# Fitting an antibody to glutaredoxin, swap by swap

An arginine projects from a helix of the target, glutaredoxin, and meets both chains of the starting antibody Fv. Every complex described here is a computer model, and each binding outcome is predicted from those models rather than measured.

Target sequence: MDFPPNQGLDQEEVTEQVEETIADNDVVLFMKGTELMPQCGYSRRALGLISEHREDFETVDVLESLDEYRVALNEHSGWETIPQTYVDGEFVGGSDILAELEERGELAETLNSA

Starting antibody: VH: EVKLEESGGGLVQPGGSMKLSCAASGFTYGSGFMDWVRQSPEKGLEWVAEIMNFGNSQAIHYAESVKGRFTVSRDDSKSSVYLQMNSLRAEDTGIYYCSGGSGLYWGQGTLVTVSA VL: QVVLTQSPGIMSASPGEKVTITCSASSSLGLRYWFQQKPGTSPKLWIYSGRKRVSGVPARFRGSGSGTSYSLTISRMEAEDAATYYCQQIFFTPATFGGGTKLEIK

Predicted structure:
């Protein structure tokens, strides 16, 4: 792949990247913006909750191909909303669900269940 | 290249008002978060206010020390963020920075001096 | 509000020395940042997410820690590292900074 993934990739490219990223990584956060520069308060909250319990995880900035990512992610989770967190290939939730898991003391186990 | 430029600082008497501007350029996605941060010798860096996107809406938050006196706003058509400061006090004296990208980008600051 | 307490307030180090600056928080934090500031300039983001260096930050800088205790370490002090360093949290509202650590070269 010779071009950045977030610069208007077509639907097929995004779908394949989502599938591969979910399959290849223990913890993945699809978010608006990057870990360095989150662009949405929901994405920043998800990032902070995951960062409390994991030193490393994969983040994917969906903004350059937002419509395409919404479609691709919906195929896995049934939801189009961003952010979305995946652990060991399974959808865990968006930022509200991560916050609930933290409140219940379950987020650390969920993020490290692999 | 991302640039932030503050303007509007100067000398003002206690109880006075002043409006700061921050012109932003070079953001690929627009500015998702913009903050005002001030600095003084006595307190160091102090966060003042933010405008933050939450889905299709925005949230605005203020430091307790400025609530009710300061108002942050933005004009996306001018790529600008503003800080309206009212009822100024001596302890509001400092260099005021605008900051974007969760602290990745900073302007060069504008000095506000509140003195009789 | 979350209080960040930096230690020490001022310190000196000789070239080649290991330097450790600490930041203690009143609550466990999710997002922690370190800034470097030299006189007459704006702060620069140095470490984000507690551990990660911003592009261009020398590898001798490391962020570490968990829970309520965090550190910025310089493995070998260089003259250009003399600056004031601030920790920040942005997870809880209001965002807060530590009081700063002024690091001087001997």

Numbering runs sequentially along each chain. Antibody residues are marked heavy or light, while unmarked residues, such as that arginine, R44, belong to the target. The starting antibody is the current lead until a variant replaces it.

## Round 1

Problem: Heavy F54L joins light L29T/G30P/L31I. Heavy F54 rests on G41 and Y42, light L31 covers R44, L47 and G48, and the other two graze E52. What happens?

Solution: Affinity is expected to fall, so the lead stays. Light P30 reaches L49 and E102, and light I31 shifts to R45 and G48. Heavy L54 only brushes C40, and light R51 loses its salt bridge to E55. These losses may outweigh the gains.

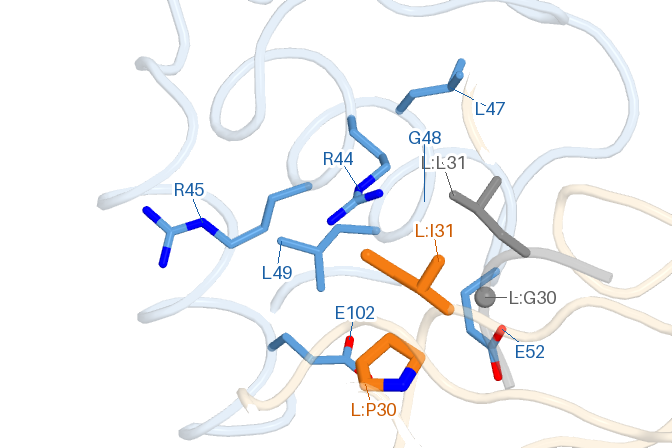
Light L31I/G30P near R44, L47, G48 and L49, with old side chains gray, new ones orange and target residues blue. These views use one predicted model apiece and draw its polar contacts as dashes; only those that persist from model to model count as bonds in the text.

## Round 2

Problem: Heavy F33 spans P38 through G41 plus R44, light G30 skims the helix, and light Y48 and K52 both contact E35. How does heavy F33R with light G30L/Y48P/K52R fare?

Solution: The set is expected to reduce affinity sharply and is dropped. No reliable pose emerges, so blaming lost aromatic packing is only a guess.

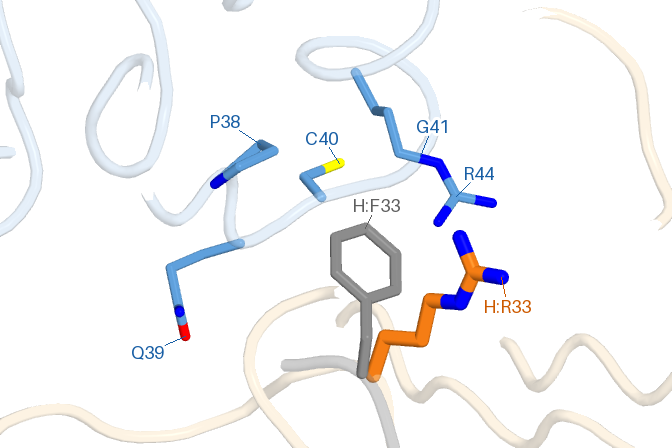
Heavy F33R, laid onto the earlier pose, beside P38, Q39, C40, G41 and R44.

## Round 3

Problem: Consider heavy Y29N/F33P/F54Y with light Y48R. Heavy Y29 grazes Q39, L63 and E64, both phenylalanines touch G41, and light Y48 lies against E35 and L36. Which way does predicted affinity move?

Solution: It hardly moves, and the lead stands. Heavy P33 touches only M37 and Q39, but heavy Y54 gains a backbone hydrogen bond to Q39 and light R48 pairs with E35. Light S28 and S49 lose hydrogen bonds, so gains and losses plausibly cancel.

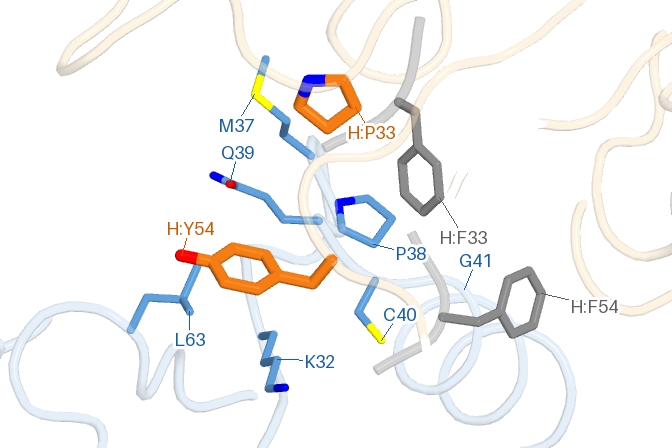
Heavy F33P/F54Y among K32, M37, Q39, C40 and L63.

## Round 4

Problem: Heavy G55, in CDR-H2, lightly touches C40 and Y42. What does heavy G55L do?

Solution: No real change in affinity is expected, and the swap is not kept. The leucine meets K32 while heavy Y105 leaves M37, perhaps an even trade.

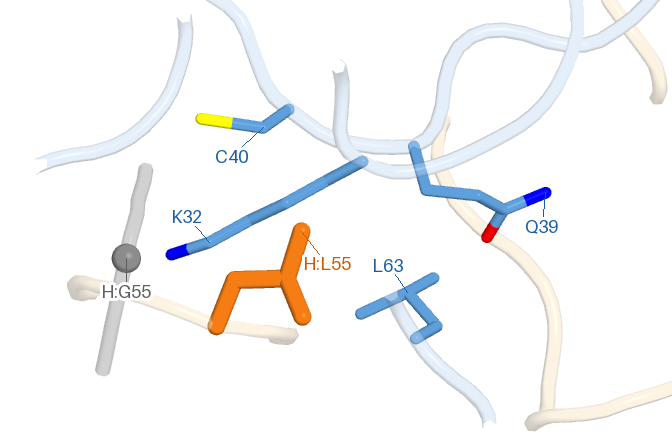
Heavy G55L near K32, Q39, C40 and L63, with the old binder laid onto the new pose.

## Round 5

Problem: Heavy F27W/E50L/F54G accompanies light Y48R. Heavy F27 has no steady contact, heavy E50 forms a salt bridge with R44, heavy F54 covers G41 and Y42, and light Y48 covers E35 and L36. What follows?

Solution: A large drop in affinity is expected, and the lead holds. The variant cannot be placed with confidence. Removing the charge partner of R44 is one possible cause among four swaps.

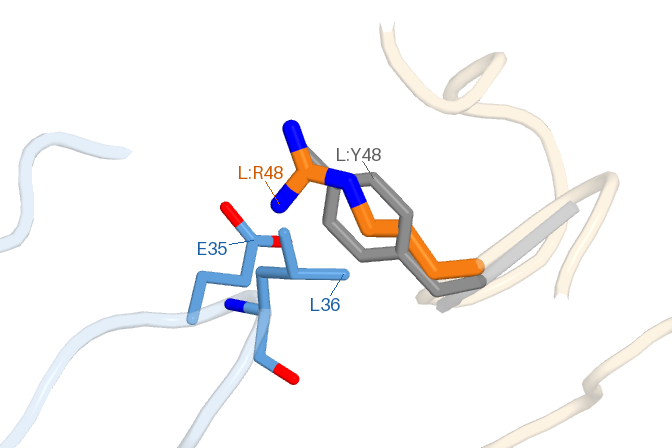
Light Y48R, laid onto the earlier pose, beside E35 and L36.

## Round 6

Problem: Light G30, in CDR-L1, skims G48, S51 and E52. What about light G30L alone?

Solution: It is expected to reduce affinity and is set aside. Leucine packs against G48, L49 and E52, but light S28 loses its hydrogen bond to E52 and light F91 moves from G48 to R45. Bulk here seems to disturb its neighbors.

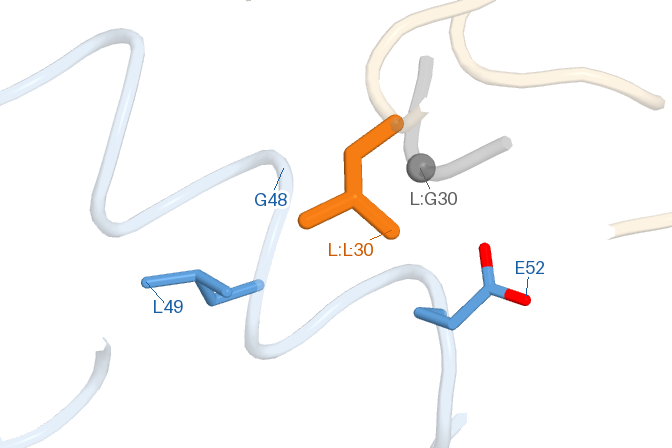
Light G30L beside G48, L49 and E52.

## Round 7

Problem: Heavy Y105, in CDR-H3, leans on M37. What is the effect of heavy Y105I?

Solution: Predicted affinity stays about level, so tyrosine remains. Isoleucine scarcely reaches M37, suggesting that this ring contact contributes little.

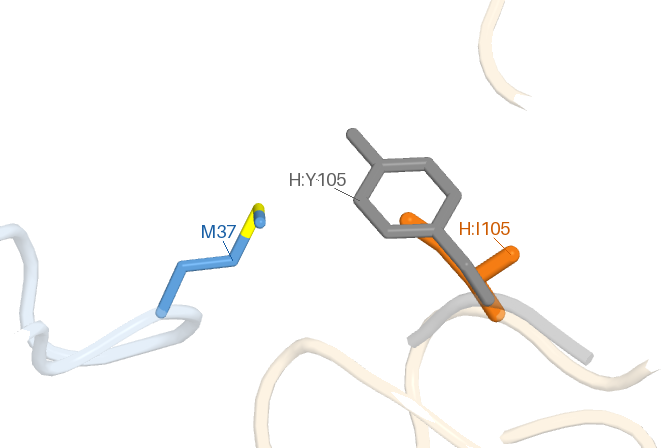
Heavy Y105I next to M37.

## Round 8

Problem: Heavy E50 pairs with R44, heavy N53 shares a backbone hydrogen bond with G41, and light G30 and L31 face the helix around G48. What comes of heavy E50D/N53I with light G30S/L31Y?

Solution: Together they are expected to reduce affinity greatly, and none is kept. The pose is too uncertain to read. A shorter acid might miss R44, or tyrosine might crowd the helix.

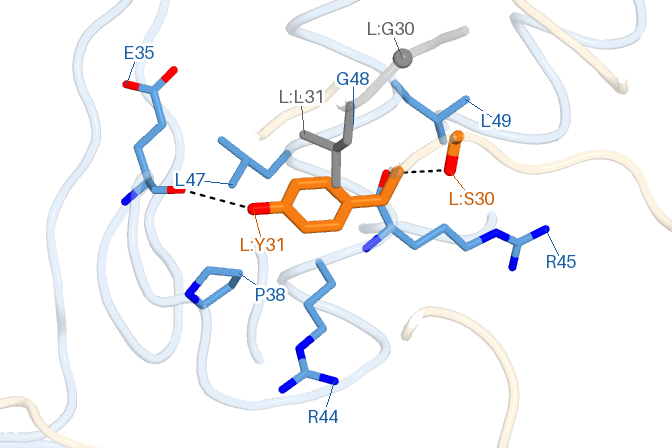
Light L31Y/G30S with R44, R45, L47, G48 and L49.

## Round 9

Problem: Light A95, in CDR-L3, makes no lasting contact with the target. How does light A95F fare?

Solution: This swap is expected to enhance affinity, and the variant becomes the current lead. The new ring packs against R44, probably because an aromatic face suits arginine's long chain and flat, charged tip.

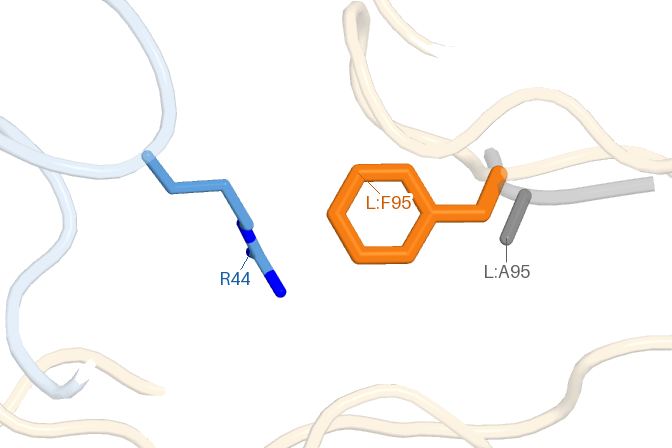
Light A95F beside R44.

## Round 10

Problem: Heavy Y29R/Y105W joins light G30N/F95Y. In the current lead, heavy Y29 hydrogen-bonds to E64, heavy Y105 touches M37, light G30 skims the helix and light F95 covers R44. What results?

Solution: Far weaker binding is predicted, so the lead is unchanged. Yet heavy R29 forms salt bridges with D61 and E64, light Y95 hydrogen-bonds to R44, and light N30 touches E52. Heavy F27 loses M37 and light G67 loses its bond to E52, but the contacts do not explain so large a fall.

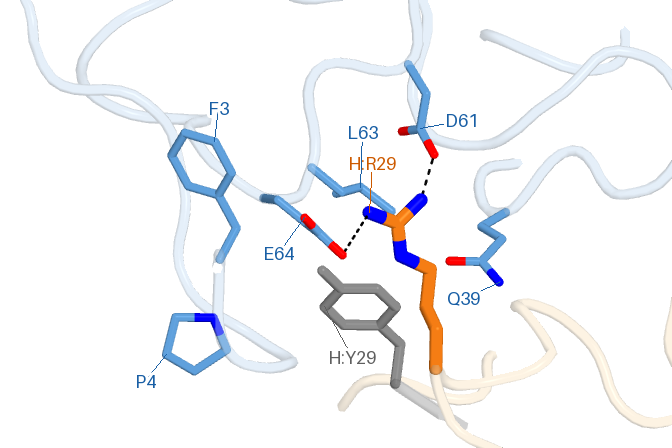
Heavy Y29R near Q39, D61, L63 and E64.

## Round 11

Problem: Light L29 grazes E52, light L31 sits on R44 and G48, and light F92 has no steady partner. What does light L29R/L31D/F92Y do?

Solution: It is expected to reduce affinity and is discarded. The pose shifts, light D31 merely brushes S51, and heavy N53 and F54 lose hold of G41. A charge replacing nonpolar packing may be responsible.

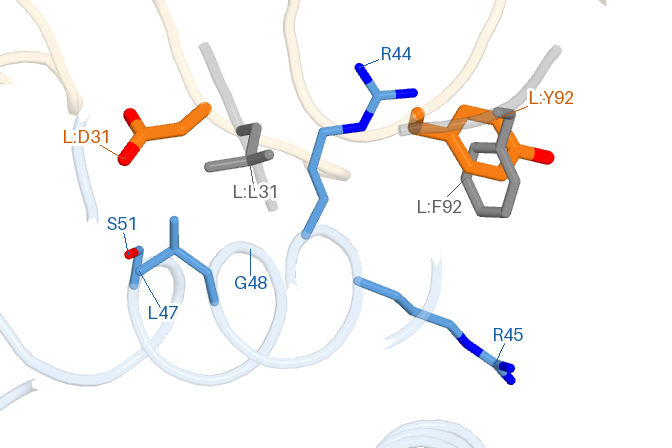
Light L31D/F92Y near R44, L47, G48 and S51.

## Round 12

Problem: Heavy G55 now makes glancing contact with K32, C40 and Y42. What about heavy G55E?

Solution: Expected affinity is about the same, and the lead stays. The glutamate finds no stable partner, while heavy N53 and F54 lose their contacts around G41, which may therefore be dispensable.

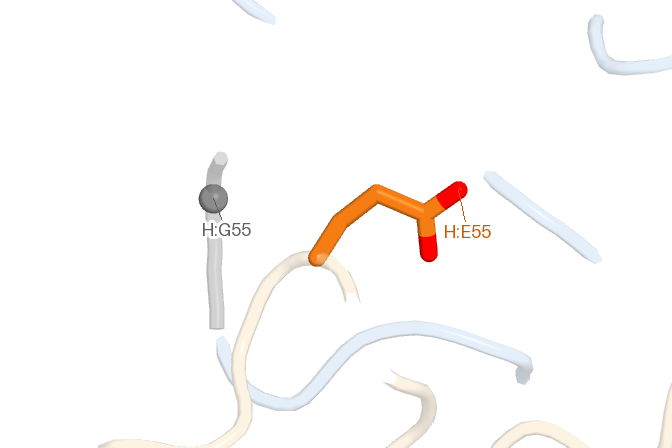
Heavy G55E, with the old binder laid onto the new pose and no target residue close enough to draw.

## Round 13

Problem: Heavy Q58I/L104V comes with light G30S/R32M. Heavy Q58 has no steady contact, heavy L104 touches L36, light G30 skims the helix, and light R32 forms a salt bridge with E52. What happens?

Solution: The combination is expected to enhance affinity, and all four swaps enter the current lead. Light S30 hydrogen-bonds to the G48 backbone and nestles against S51 and E52, while heavy V104 touches both L36 and M37. Heavy I58 and light M32 make no steady contact, and light F91 gains E52. A closer fit may repay the lost salt bridge, though no swap can be credited alone.

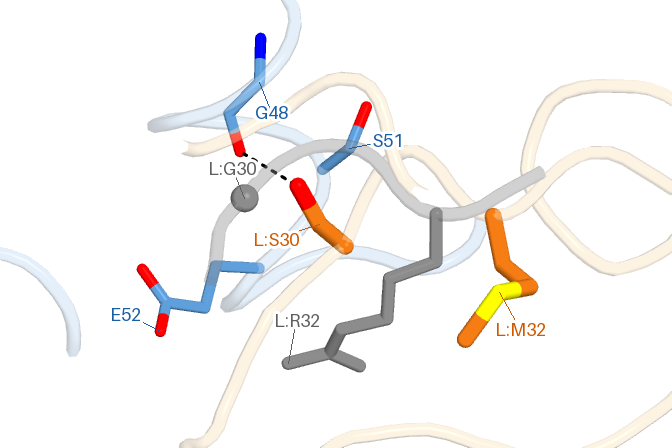
Light G30S/R32M beside G48, S51 and E52.

## Round 14

Problem: Heavy S31 makes a backbone hydrogen bond to Q39, heavy G101 grazes L36 and M37, and light L31 covers L47 and G48. How does heavy S31T/G101N with light L31I fare?

Solution: Affinity is expected to fall steeply, so the lead holds. Heavy N101 gains packing on M37, but heavy T31 loses Q39 and light I31 keeps only G48. Side chains that branch near the backbone may fit poorly at these two positions.

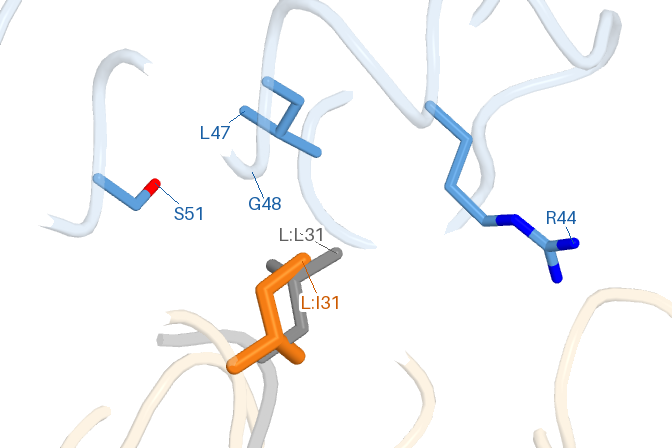
Light L31I near R44, L47, G48 and S51.

## Round 15

Problem: Heavy F54 still rests on G41 and Y42. What does heavy F54D do?

Solution: The swap is expected to leave affinity roughly unchanged and is not adopted. Aspartate just brushes C40, and heavy N53 loses its bond to G41, again suggesting that these contacts matter little.

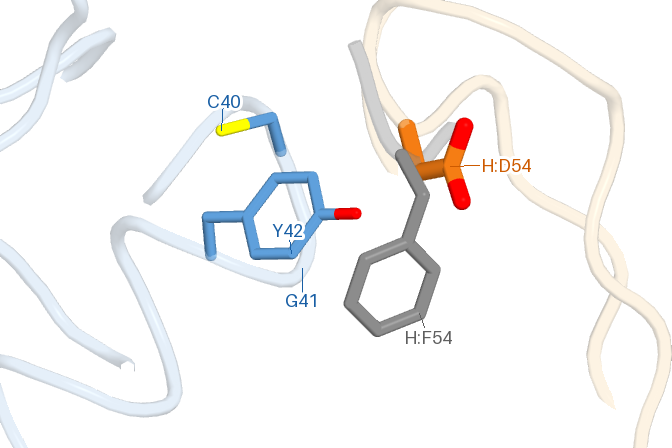
Heavy F54D beside C40, G41 and Y42.

## Round 16

Problem: Heavy F54D/G55E joins light I90G. Heavy F54 covers G41 and Y42, heavy G55 grazes C40 and Y42, and light I90 scarcely reaches R44. What follows?

Solution: This set is expected to enhance affinity and becomes the current lead. Heavy E55 forms salt bridges with K32 and R70, and heavy D54 packs against C40, although heavy N53 loses its bond to G41. Neither acidic swap helped alone, though heavy G55E was tried on an earlier lead. They may cooperate, or light I90G may contribute.

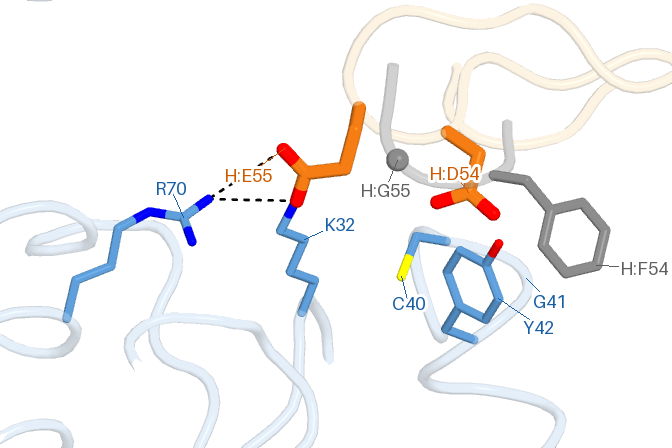
Heavy F54D/G55E among K32, C40, G41, Y42 and R70.

## What this target wants

The best design is the lead from round 16, carrying heavy F54D/G55E/Q58I/L104V and light G30S/R32M/I90G/A95F. Its interface is modeled with confidence, and its predicted affinity is far above that of the start.

Final antibody: VH: EVKLEESGGGLVQPGGSMKLSCAASGFTYGSGFMDWVRQSPEKGLEWVAEIMNDENSIAIHYAESVKGRFTVSRDDSKSSVYLQMNSLRAEDTGIYYCSGGSGVYWGQGTLVTVSA VL: QVVLTQSPGIMSASPGEKVTITCSASSSLSLMYWFQQKPGTSPKLWIYSGRKRVSGVPARFRGSGSGTSYSLTISRMEAEDAATYYCQQGFFTPFTFGGGTKLEIK

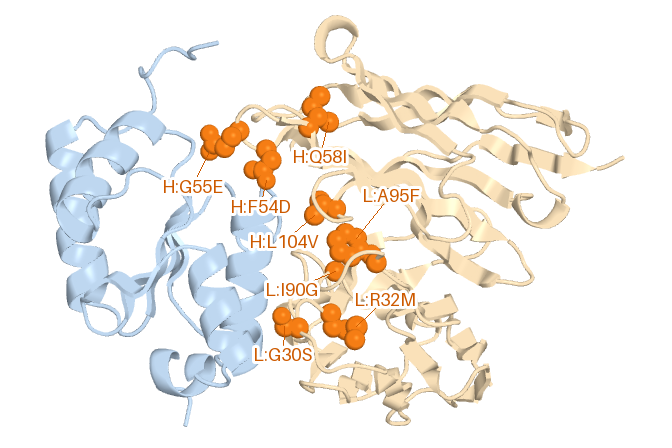
The whole final complex, with the target pale blue, the binder pale orange and side chains that differ from the start as orange spheres.

The predictions favor surrounding R44 with an acid at heavy 50 and aromatic rings at heavy 33 and light 95. Phenylalanine at light 95 is the only gain traced to a single swap. Along the helix, they favor leucine at light 31 against L47 and G48 and, within one successful combination, a small hydrogen-bonding serine at light 30.

On the neighboring loop, the best model places heavy V104 against L36 and M37, and light Y48, S49 and K52 around E35. Acids at heavy 54 and 55 are favored together, alongside light I90G, with the glutamate reaching K32 and R70.

The predictions disfavor a bulky leucine at light 30. Every variant replacing heavy E50 or light L31 also loses predicted affinity, though always alongside other swaps. Extra contacts alone are a poor guide, since even new salt bridges can accompany a large predicted loss.